Engineer: The target is the archaeal ParE toxin of the parDE type II toxin-antitoxin system.

Target sequence: MTNYKVLVSQTAAKELRVLEKSLQDRIKERLRGLSKDPINSTGRLDVKKLSGTGRNYSRLMVGDYRVIFFVDGMKIKVVRIAKRSDVYSWLD

Starting antibody Fv, numbered sequentially along each chain, heavy (HC) and light (LC): VH: QVQLVQSGAEVKKPGASVKVSCKASGYTFLPYDMHWVRQAPGQGLEWMGTIDPKSGNANYAQKFQGRVSMTRDTSTSTVYMELSSLRYEDTAVYYCARLDIYGGWFSRIGLDEPEDYWGQGTLVTVSS VL: QSVLTQPASVSGSPGQSITISCTGTSSDVGDLDSVSWYQQHPGKAPKLMIYEVSKRPSGVSSRFSGSKSGNTASLTISGLQAEDEADYYCFSLASDNIFVFGGGTKLTVL

Here is the predicted structure of the unmutated complex.
């Protein structure tokens, strides 16, 4: 068990499910890393905060994909898993 | 090793209140919601509510709204369920459970297999 | 007022297969994508048998399987054995952080 629980939105679950299996496994591996180090203190994950939203969203990069999440208590809540080009429209 | 250890059996009169404790050990307490479930003798399982140990926010089944309060003490990794205005129908075994299921917009992702953990149960008897 | 309806009882003989249904009222229970099934023997806490509709935890026999169609989830037990005699409950998200158990089904192995 990790220190943070990772949860996924219905939208993100569907987005993950349609990806190639190897990419799904890579994203899950990165999320396991994030659950152990949610602020990315080691710098081993490609994480950046996103400004200009009503919620403190961050993105985790995995290849061409962005995993958009926020931290709520000791839960990491993944809202989207989408290509870089598609990320902007759902933030509203 | 995950354990949920509940307080002992209680006998109460109608109109009284009961507060059942559930001490968690063997895992990191704050990330996991805690559920309360009861079962009257010879009856089915009845979900009562859930509490987020980090925030202390709770959600209750409508049937218990106004009579139930769920709280926690993060320093002792303990959750509590208090049921007031007891009736004979509240006689039941009360369980705390760490169920790996979450509400609202979010669900678990398959990083690990889910494991459910249940307390041993606390019999609350309401009698005159 | 979300309700999950199960038959009160089902029975079968050793070696048979049986199915226990769990039907939600339409708009009140959602789509049952998170439904779990619990087995309970007398005097014991429930045990998780199926989660997320059809997945089995480690240590649960492959004789147990789950499925759904529309507003109905199903637990199927194949090759019935005496120890399968127990109460079975479906459990699901009903709405915004509110959960509900089905009424329970007593399985008798004849």
């Amino acid at each position: 068990m990790t220190n943070y629980k990772v949860l996924v939105s219905q939208t993100a679950a569907k987005e993950l499910r349609v990806l190639e299996k190897s990419l799904q496994d890579r994203i899950k591996e990165r999320l396991r890393g994030l659950s152990k180090d949610p602020i990315n203190s080691t710098g081993r994950l490609d994480v950046k905060k996103l400004s200009g939203t009503g919620r403190n969203y961050s993105r985790l990069m995995v290849g061409d994909y962005r995993v958009i999440f926020f931290v709520d208590g000791m839960k990491i809540k993944v809202v989207r898993i989408a290509k870089r080009s598609d990320v902007y429209s759902w933030l509203d | 090793q995950v354990q949920l250890v509940q307080s002992g059996a209680e006998v109460k009169k109608p109109g009284a209140s009961v507060k059942v404790s559930c001490k968690a050990s063997g895992y990191t307490f704050l990330p996991y919601d805690m559920h309360w479930v009861r079962q009257a003798p010879g009856q089915g399982l009845e979900w009562m509510g859930t509490i987020d140990p980090k925030s202390g926010n709770a959600n209750y089944a409508q049937k218990f709204q106004g009579r139930v309060s769920m709280t926690r003490d993060t320093s002792t990794s303990t959750v509590y369920m208090e049921l007031s205005s007891l009736r004979y129908e509240d006689t039941a075994v009360y369980y705390c459970a760490r169920l790996d299921i979450y509400g609202g917009w979010f669900s678990r992702i398959g990083l690990d297999e889910p494991e459910d953990y249940w307390g041993q149960g606390t019999l609350v008897t309401v009698s005159s | 007022q979300s309700v999950l309806t199960q038959p009160a009882s089902v029975s079968g003989s050793p070696g048979q297969s049986i199915t226990i249904s769990c039907t939600g009222t339409s708009s009140d229970v959602g789509d049952l994508d998170s439904v779990s099934w619990y087995q309970q023997h007398p005097g014991k806490a429930p045990k998780l048998m199926i989660y997320e509709v059809s997945k089995r935890p480690s240590g649960v026999s492959s004789r147990f399987s789950g499925s759904k169609s529309g507003n109905t989830a199903s637990l199927t037990i194949s090759g019935l054995q005496a120890e399968d005699e127990a109460d079975y409950y479906c459990f699901s998200l009903a709405s915004d952080n509110i959960f509900v158990f089905g009424g329970g089904t007593k399985l008798t192995v004849l």

Analyst: All structures and binding effects here are predictions, not measurements, and may be mistaken.

Engineer: Should HC L30G, D33Y, S107K and L111I go into the affinity-maturation round?

Analyst: No; they seem to undermine predicted binding. In the starting design, HC Asp33 forms a salt bridge with target Lys75, and HC Leu111 nestles among target Val6, Lys28, Leu31 and Arg32. Tyrosine removes that charge and isoleucine branches differently, but the variant cannot be placed reliably, so the cause is unclear.

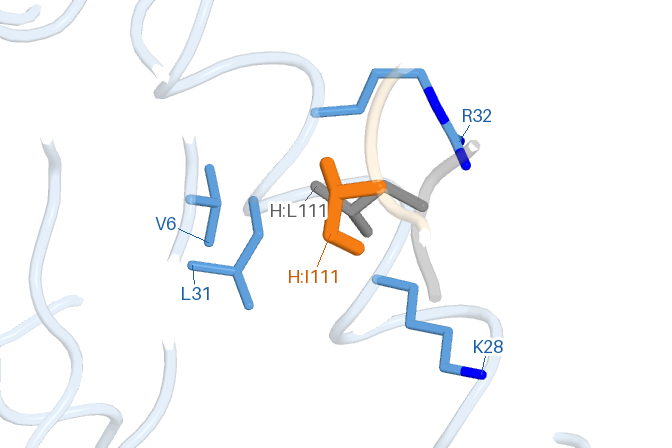
HC L111I beside target Val6, Lys28, Leu31 and Arg32, with the old side chain gray, the new orange and the target blue. Each close-up shows one of several predicted models, with close polar atoms joined by dashes; the description keeps to bonds found in a majority of the models.

Engineer: Does the HC F106R variant lose affinity for the target?

Analyst: No, it gains greatly in predicted affinity and becomes the best design so far. CDR-H3 shifts: HC Trp105 moves onto target Leu7, Val8 and Ser9, where HC Phe106 lay. HC Arg106 takes over HC Ser107's backbone hydrogen bond to target Val8 and reaches target Gln10 and Ala13. The gain plausibly comes from seating the larger ring on this strand.

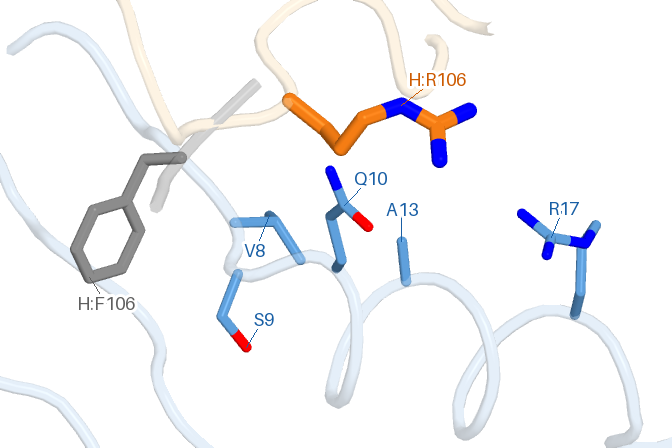
HC F106R near target Val8, Ser9, Gln10, Ala13 and Arg17.

Engineer: How does LC D31R change affinity?

Analyst: It probably leaves predicted affinity unchanged, so it is set aside. Neither side chain at this CDR-L1 position holds a lasting target contact, which may explain why reversing the charge matters little.

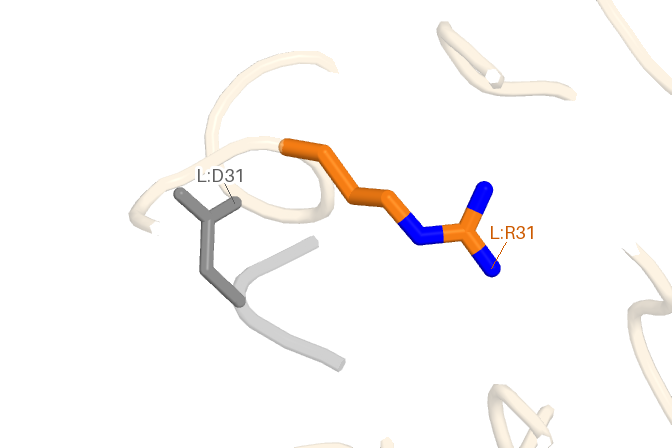
LC D31R, with no target residue close enough to draw.

Engineer: Is HC P114T with LC D31R, L32F and L93A something I'd regret ordering?

Analyst: No, it improves predicted binding, and all four changes carry forward. LC Arg31 and Phe32 now graze target Gln10, and HC Arg106 adds side-on contact with target Val8. HC Thr114 and LC Ala93, like their predecessors, make no regular contact. These small differences don't identify which change helps.

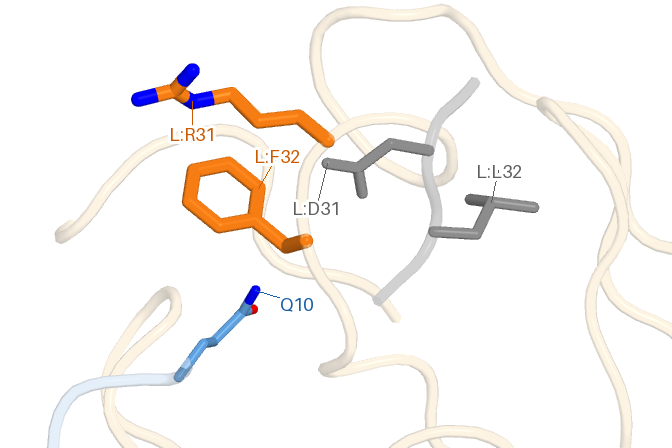
LC D31R and L32F near target Gln10.

Engineer: Would the binder bind better or worse after HC Y32F, D33L, G104N and L111F?

Analyst: Worse, the prediction says. HC Phe32 and Phe111 keep their predecessors' partners, and HC Asn104 gains a hydrogen bond to target Gln10. But uncharged HC Leu33 cannot keep the salt bridge to target Lys75, a plausible cost, though not an isolated one.

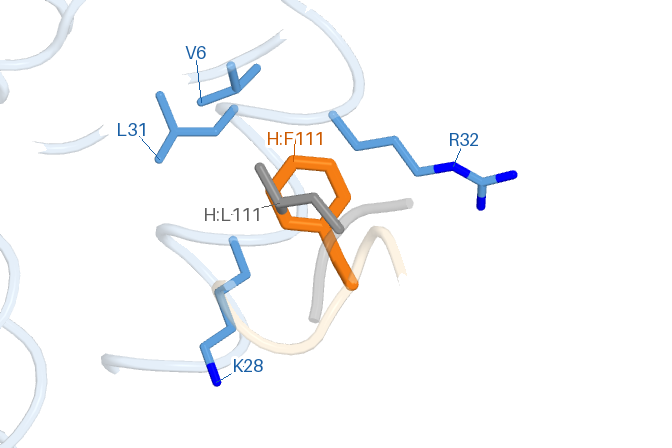
HC L111F among target Val6, Lys28, Leu31 and Arg32.

Engineer: Would a variant with HC L30R, K54V, W105Y and E113W outcompete the best design so far?

Analyst: No, it is predicted to lose badly. HC Arg30 and Val54 keep the old contacts around target Met74, while HC Trp113 loses a faint one with target Lys5. HC Tyr105 misses target Phe70 and Val79, which tryptophan now covers, so a smaller, more polar ring may suit this hydrophobic patch poorly.

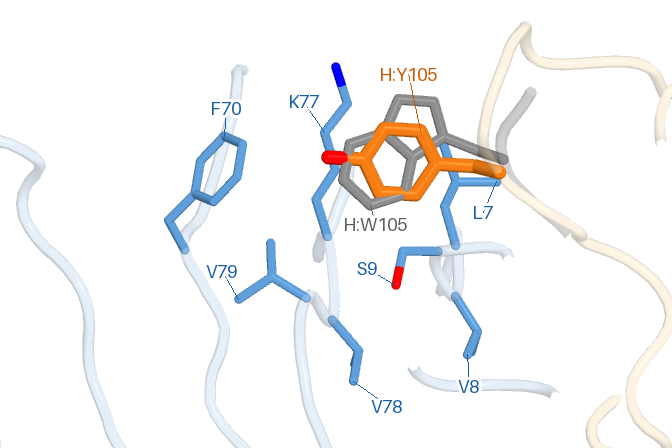
HC W105Y against target Leu7, Val8, Ser9, Phe70, Lys77 and Val79.

Engineer: Should HC K54G go into the maturation round?

Analyst: It's optional; predicted binding seems unaffected, and the lysine stays. Glycine gives up this CDR-H2 residue's contacts with target Gly73 and Met74, suggesting that they contribute little.

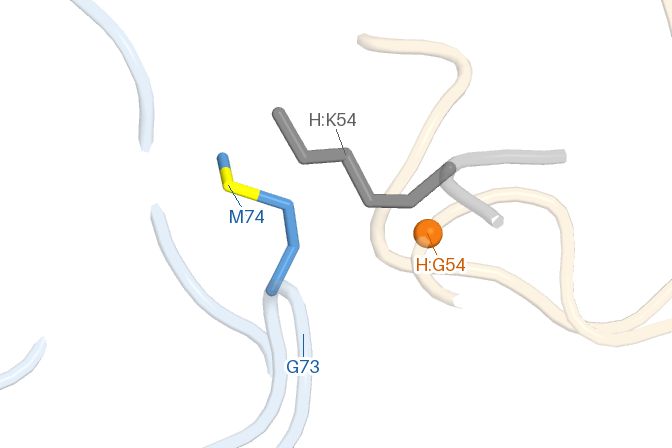
HC K54G beside target Gly73 and Met74.

Engineer: Does the variant with HC P31L, Y32F, D52E and R106P lose affinity?

Analyst: Yes, much predicted affinity is lost. HC Leu31 trades target Met74 for Tyr4, HC Phe32 stays against target Lys5, and HC Glu52 keeps the salt bridge to target Lys75. HC Pro106 has no backbone NH, and the hydrogen bond to target Val8 reverts to HC Ser107. That disturbance is one possible cause.

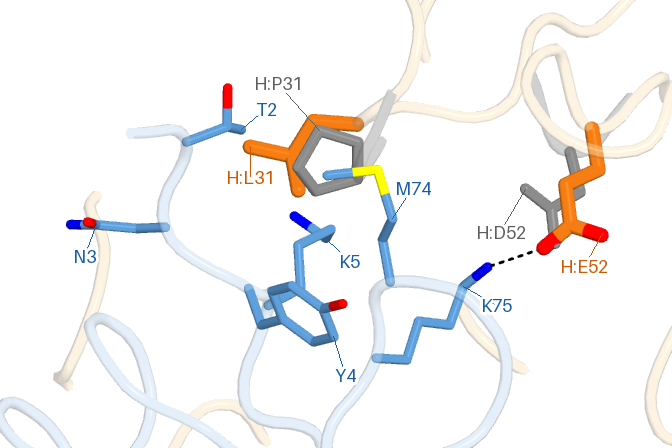
HC P31L and D52E near target Tyr4, Lys5, Met74 and Lys75.

Engineer: How do HC L30F, Y102N, G104R and L111S change affinity?

Analyst: They probably lower it sharply, going by the prediction. HC Phe30 still meets target Met74, and HC Arg104 gains a backbone hydrogen bond to target Gln10. However, HC Asn102 keeps only target Leu7, losing Lys5 and Lys75, and HC Ser111 loses all of leucine's contacts. Neighboring backbone bonds to target Lys28 and Arg32 also vanish. Shrinking two bulky side chains likely loosens the loop.

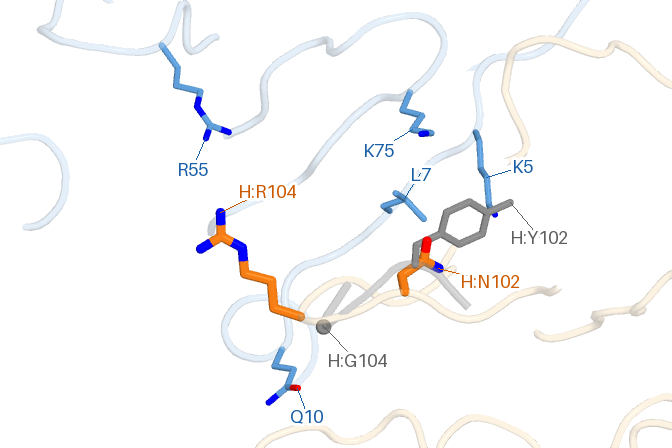
HC Y102N and G104R near target Lys5, Leu7, Gln10 and Lys75.

Engineer: Would I regret ordering LC D33T?

Analyst: Not really; predicted binding is about the same, though it isn't adopted. A hydrogen bond to target Gln10 involving the backbone gives way to simple contact, so that bond appears dispensable.

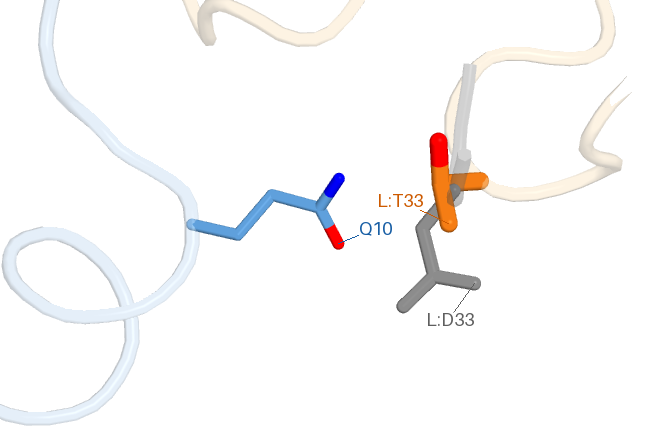
LC D33T next to target Gln10.

Engineer: Would binding be better or worse after HC R106L?

Analyst: Neither, it is expected to be similar, and arginine is retained. Leucine loses contact with target Ala13 but keeps the backbone hydrogen bond to target Val8 and still meets target Gln10. The positive charge therefore looks unnecessary.

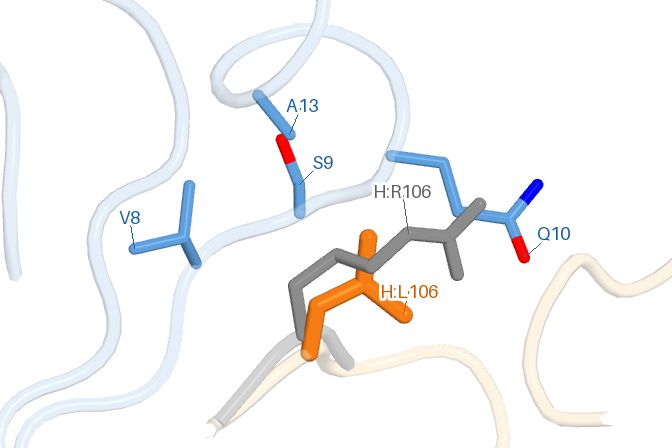
HC R106L beside target Val8, Ser9, Gln10 and Ala13.

Engineer: Would HC L30F, D100E and R106S with LC F32P outcompete the best design so far?

Analyst: No, that candidate would plausibly lose, as modelled. HC Glu100 preserves the salt bridge to target Lys5, and LC Pro32 still skims target Gln10. HC Phe30 loosens from target Met74. HC Ser106 keeps the backbone bond but loses the surrounding contacts with target Val8, Gln10 and Ala13. It may be too short, though the other changes could contribute.

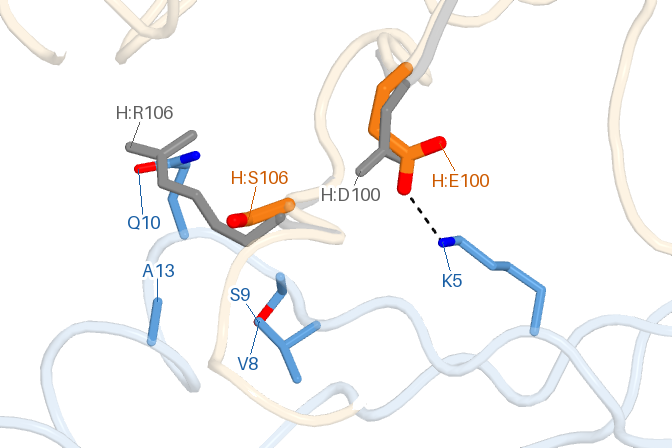
HC R106S and D100E near target Lys5, Val8, Gln10 and Ala13.

Engineer: Should HC W105F go into the maturation round?

Analyst: No; it seems to weaken predicted binding. Phenylalanine keeps most of tryptophan's partners but, like tyrosine, misses target Phe70. HC Gly110 also loses its backbone bond to target Arg32, and HC Arg106 nears the like-charged target Arg17. This single change suggests that the patch needs tryptophan's broad double ring.

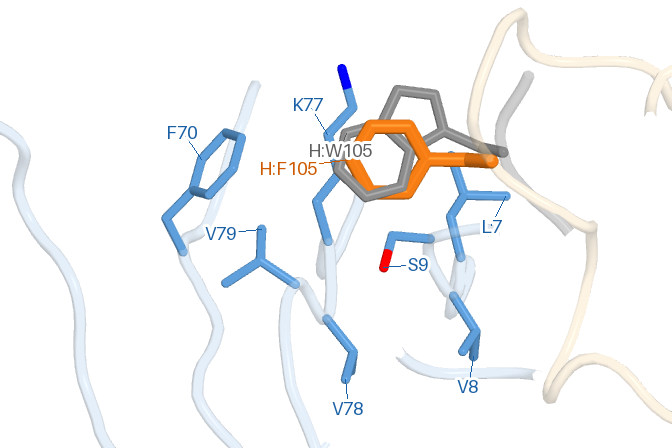
HC W105F against target Leu7, Val8, Ser9, Phe70, Lys77 and Val79.

Engineer: Does the variant with HC L30Q and L111P plus LC R31I and D33E lose affinity?

Analyst: Yes, predicted affinity falls steeply. No trustworthy binding arrangement emerges, so new contacts are unknown. The other three positions make limited contact, with target Met74 or Gln10, whereas proline replaces the well-seated HC Leu111 and constrains the backbone. That makes it a suspect, nothing firmer.

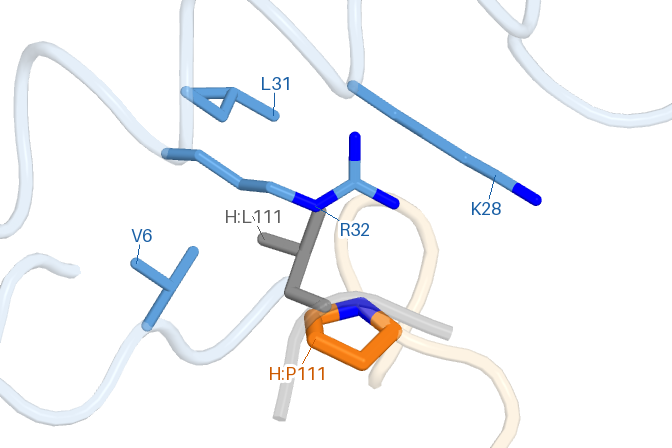
HC L111P with target Val6, Lys28, Leu31 and Arg32.

Engineer: How do HC D33S, G104A and S107R with LC D33Q change affinity?

Analyst: They probably lower it greatly, and the predicted placement is again uncertain. HC Ser33 cannot form the salt bridge to target Lys75, and HC Arg107 puts bulk and positive charge where serine brushes target Lys5, Val6 and Leu7. Either could hurt, but the contacts cannot settle it.

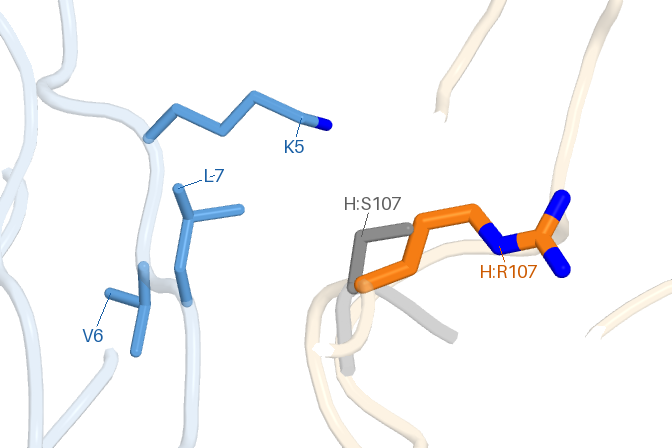
HC S107R near target Lys5, Val6 and Leu7.

Engineer: Would I regret ordering HC K54P, A58T and D100E with LC F99Y?

Analyst: No, predicted binding improves, and all four carry forward. HC Pro54 keeps contact with target Met74 but not Gly73, and HC Glu100 maintains the salt bridge to target Lys5. HC Thr58 and LC Tyr99 remain off the interface. Proline might stiffen CDR-H2, but the contacts don't explain the gain.

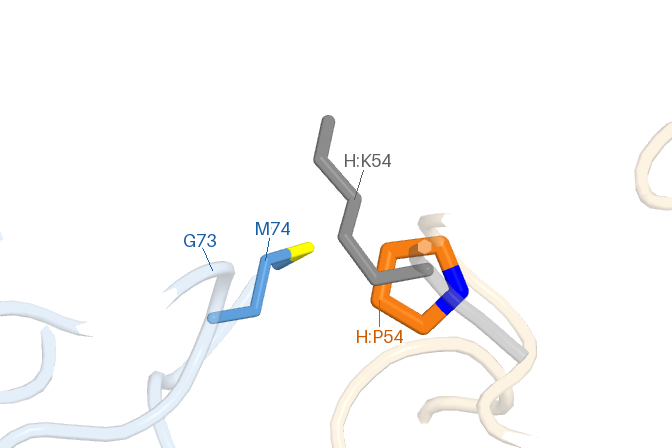
HC K54P beside target Gly73 and Met74.

Engineer: Which design is best overall, and what does this target want?

Analyst: That last candidate, predicted to bind far better than the start. It carries HC K54P, A58T, D100E, F106R and P114T, with LC D31R, L32F, L93A and F99Y.

Final sequence: VH: QVQLVQSGAEVKKPGASVKVSCKASGYTFLPYDMHWVRQAPGQGLEWMGTIDPPSGNTNYAQKFQGRVSMTRDTSTSTVYMELSSLRYEDTAVYYCARLEIYGGWRSRIGLDETEDYWGQGTLVTVSS VL: QSVLTQPASVSGSPGQSITISCTGTSSDVGRFDSVSWYQQHPGKAPKLMIYEVSKRPSGVSSRFSGSKSGNTASLTISGLQAEDEADYYCFSAASDNIYVFGGGTKLTVL

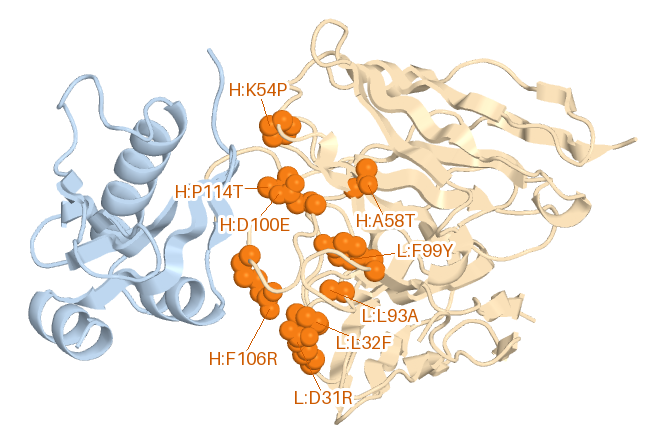
The final complex, with the target pale blue, the binder pale orange and changed side chains as orange spheres.

Analyst: The predictions favor an interface carried by CDR-H3. HC Trp105 covers the patch around target Leu7, Phe70 and Val79. HC position 106 bonds to the backbone of target Val8, with arginine and leucine serving about equally. HC Tyr102 lies across target Lys5, Leu7 and Lys75, while HC Leu111 sits between target Val6 and the helix bearing Lys28, Leu31 and Arg32. Acids at HC 33 and 52 pair with target Lys75, and one at HC 100 with target Lys5. HC 54 and LC 31 and 33 appear more forgiving.

The clearest thing to avoid is a smaller ring at HC 105. On weaker evidence, from combined changes only, the predictions also disfavor removing the acid at HC 33, shrinking HC Tyr102, putting proline or serine at HC 106, placing a positive residue at HC 107, and replacing HC Leu111.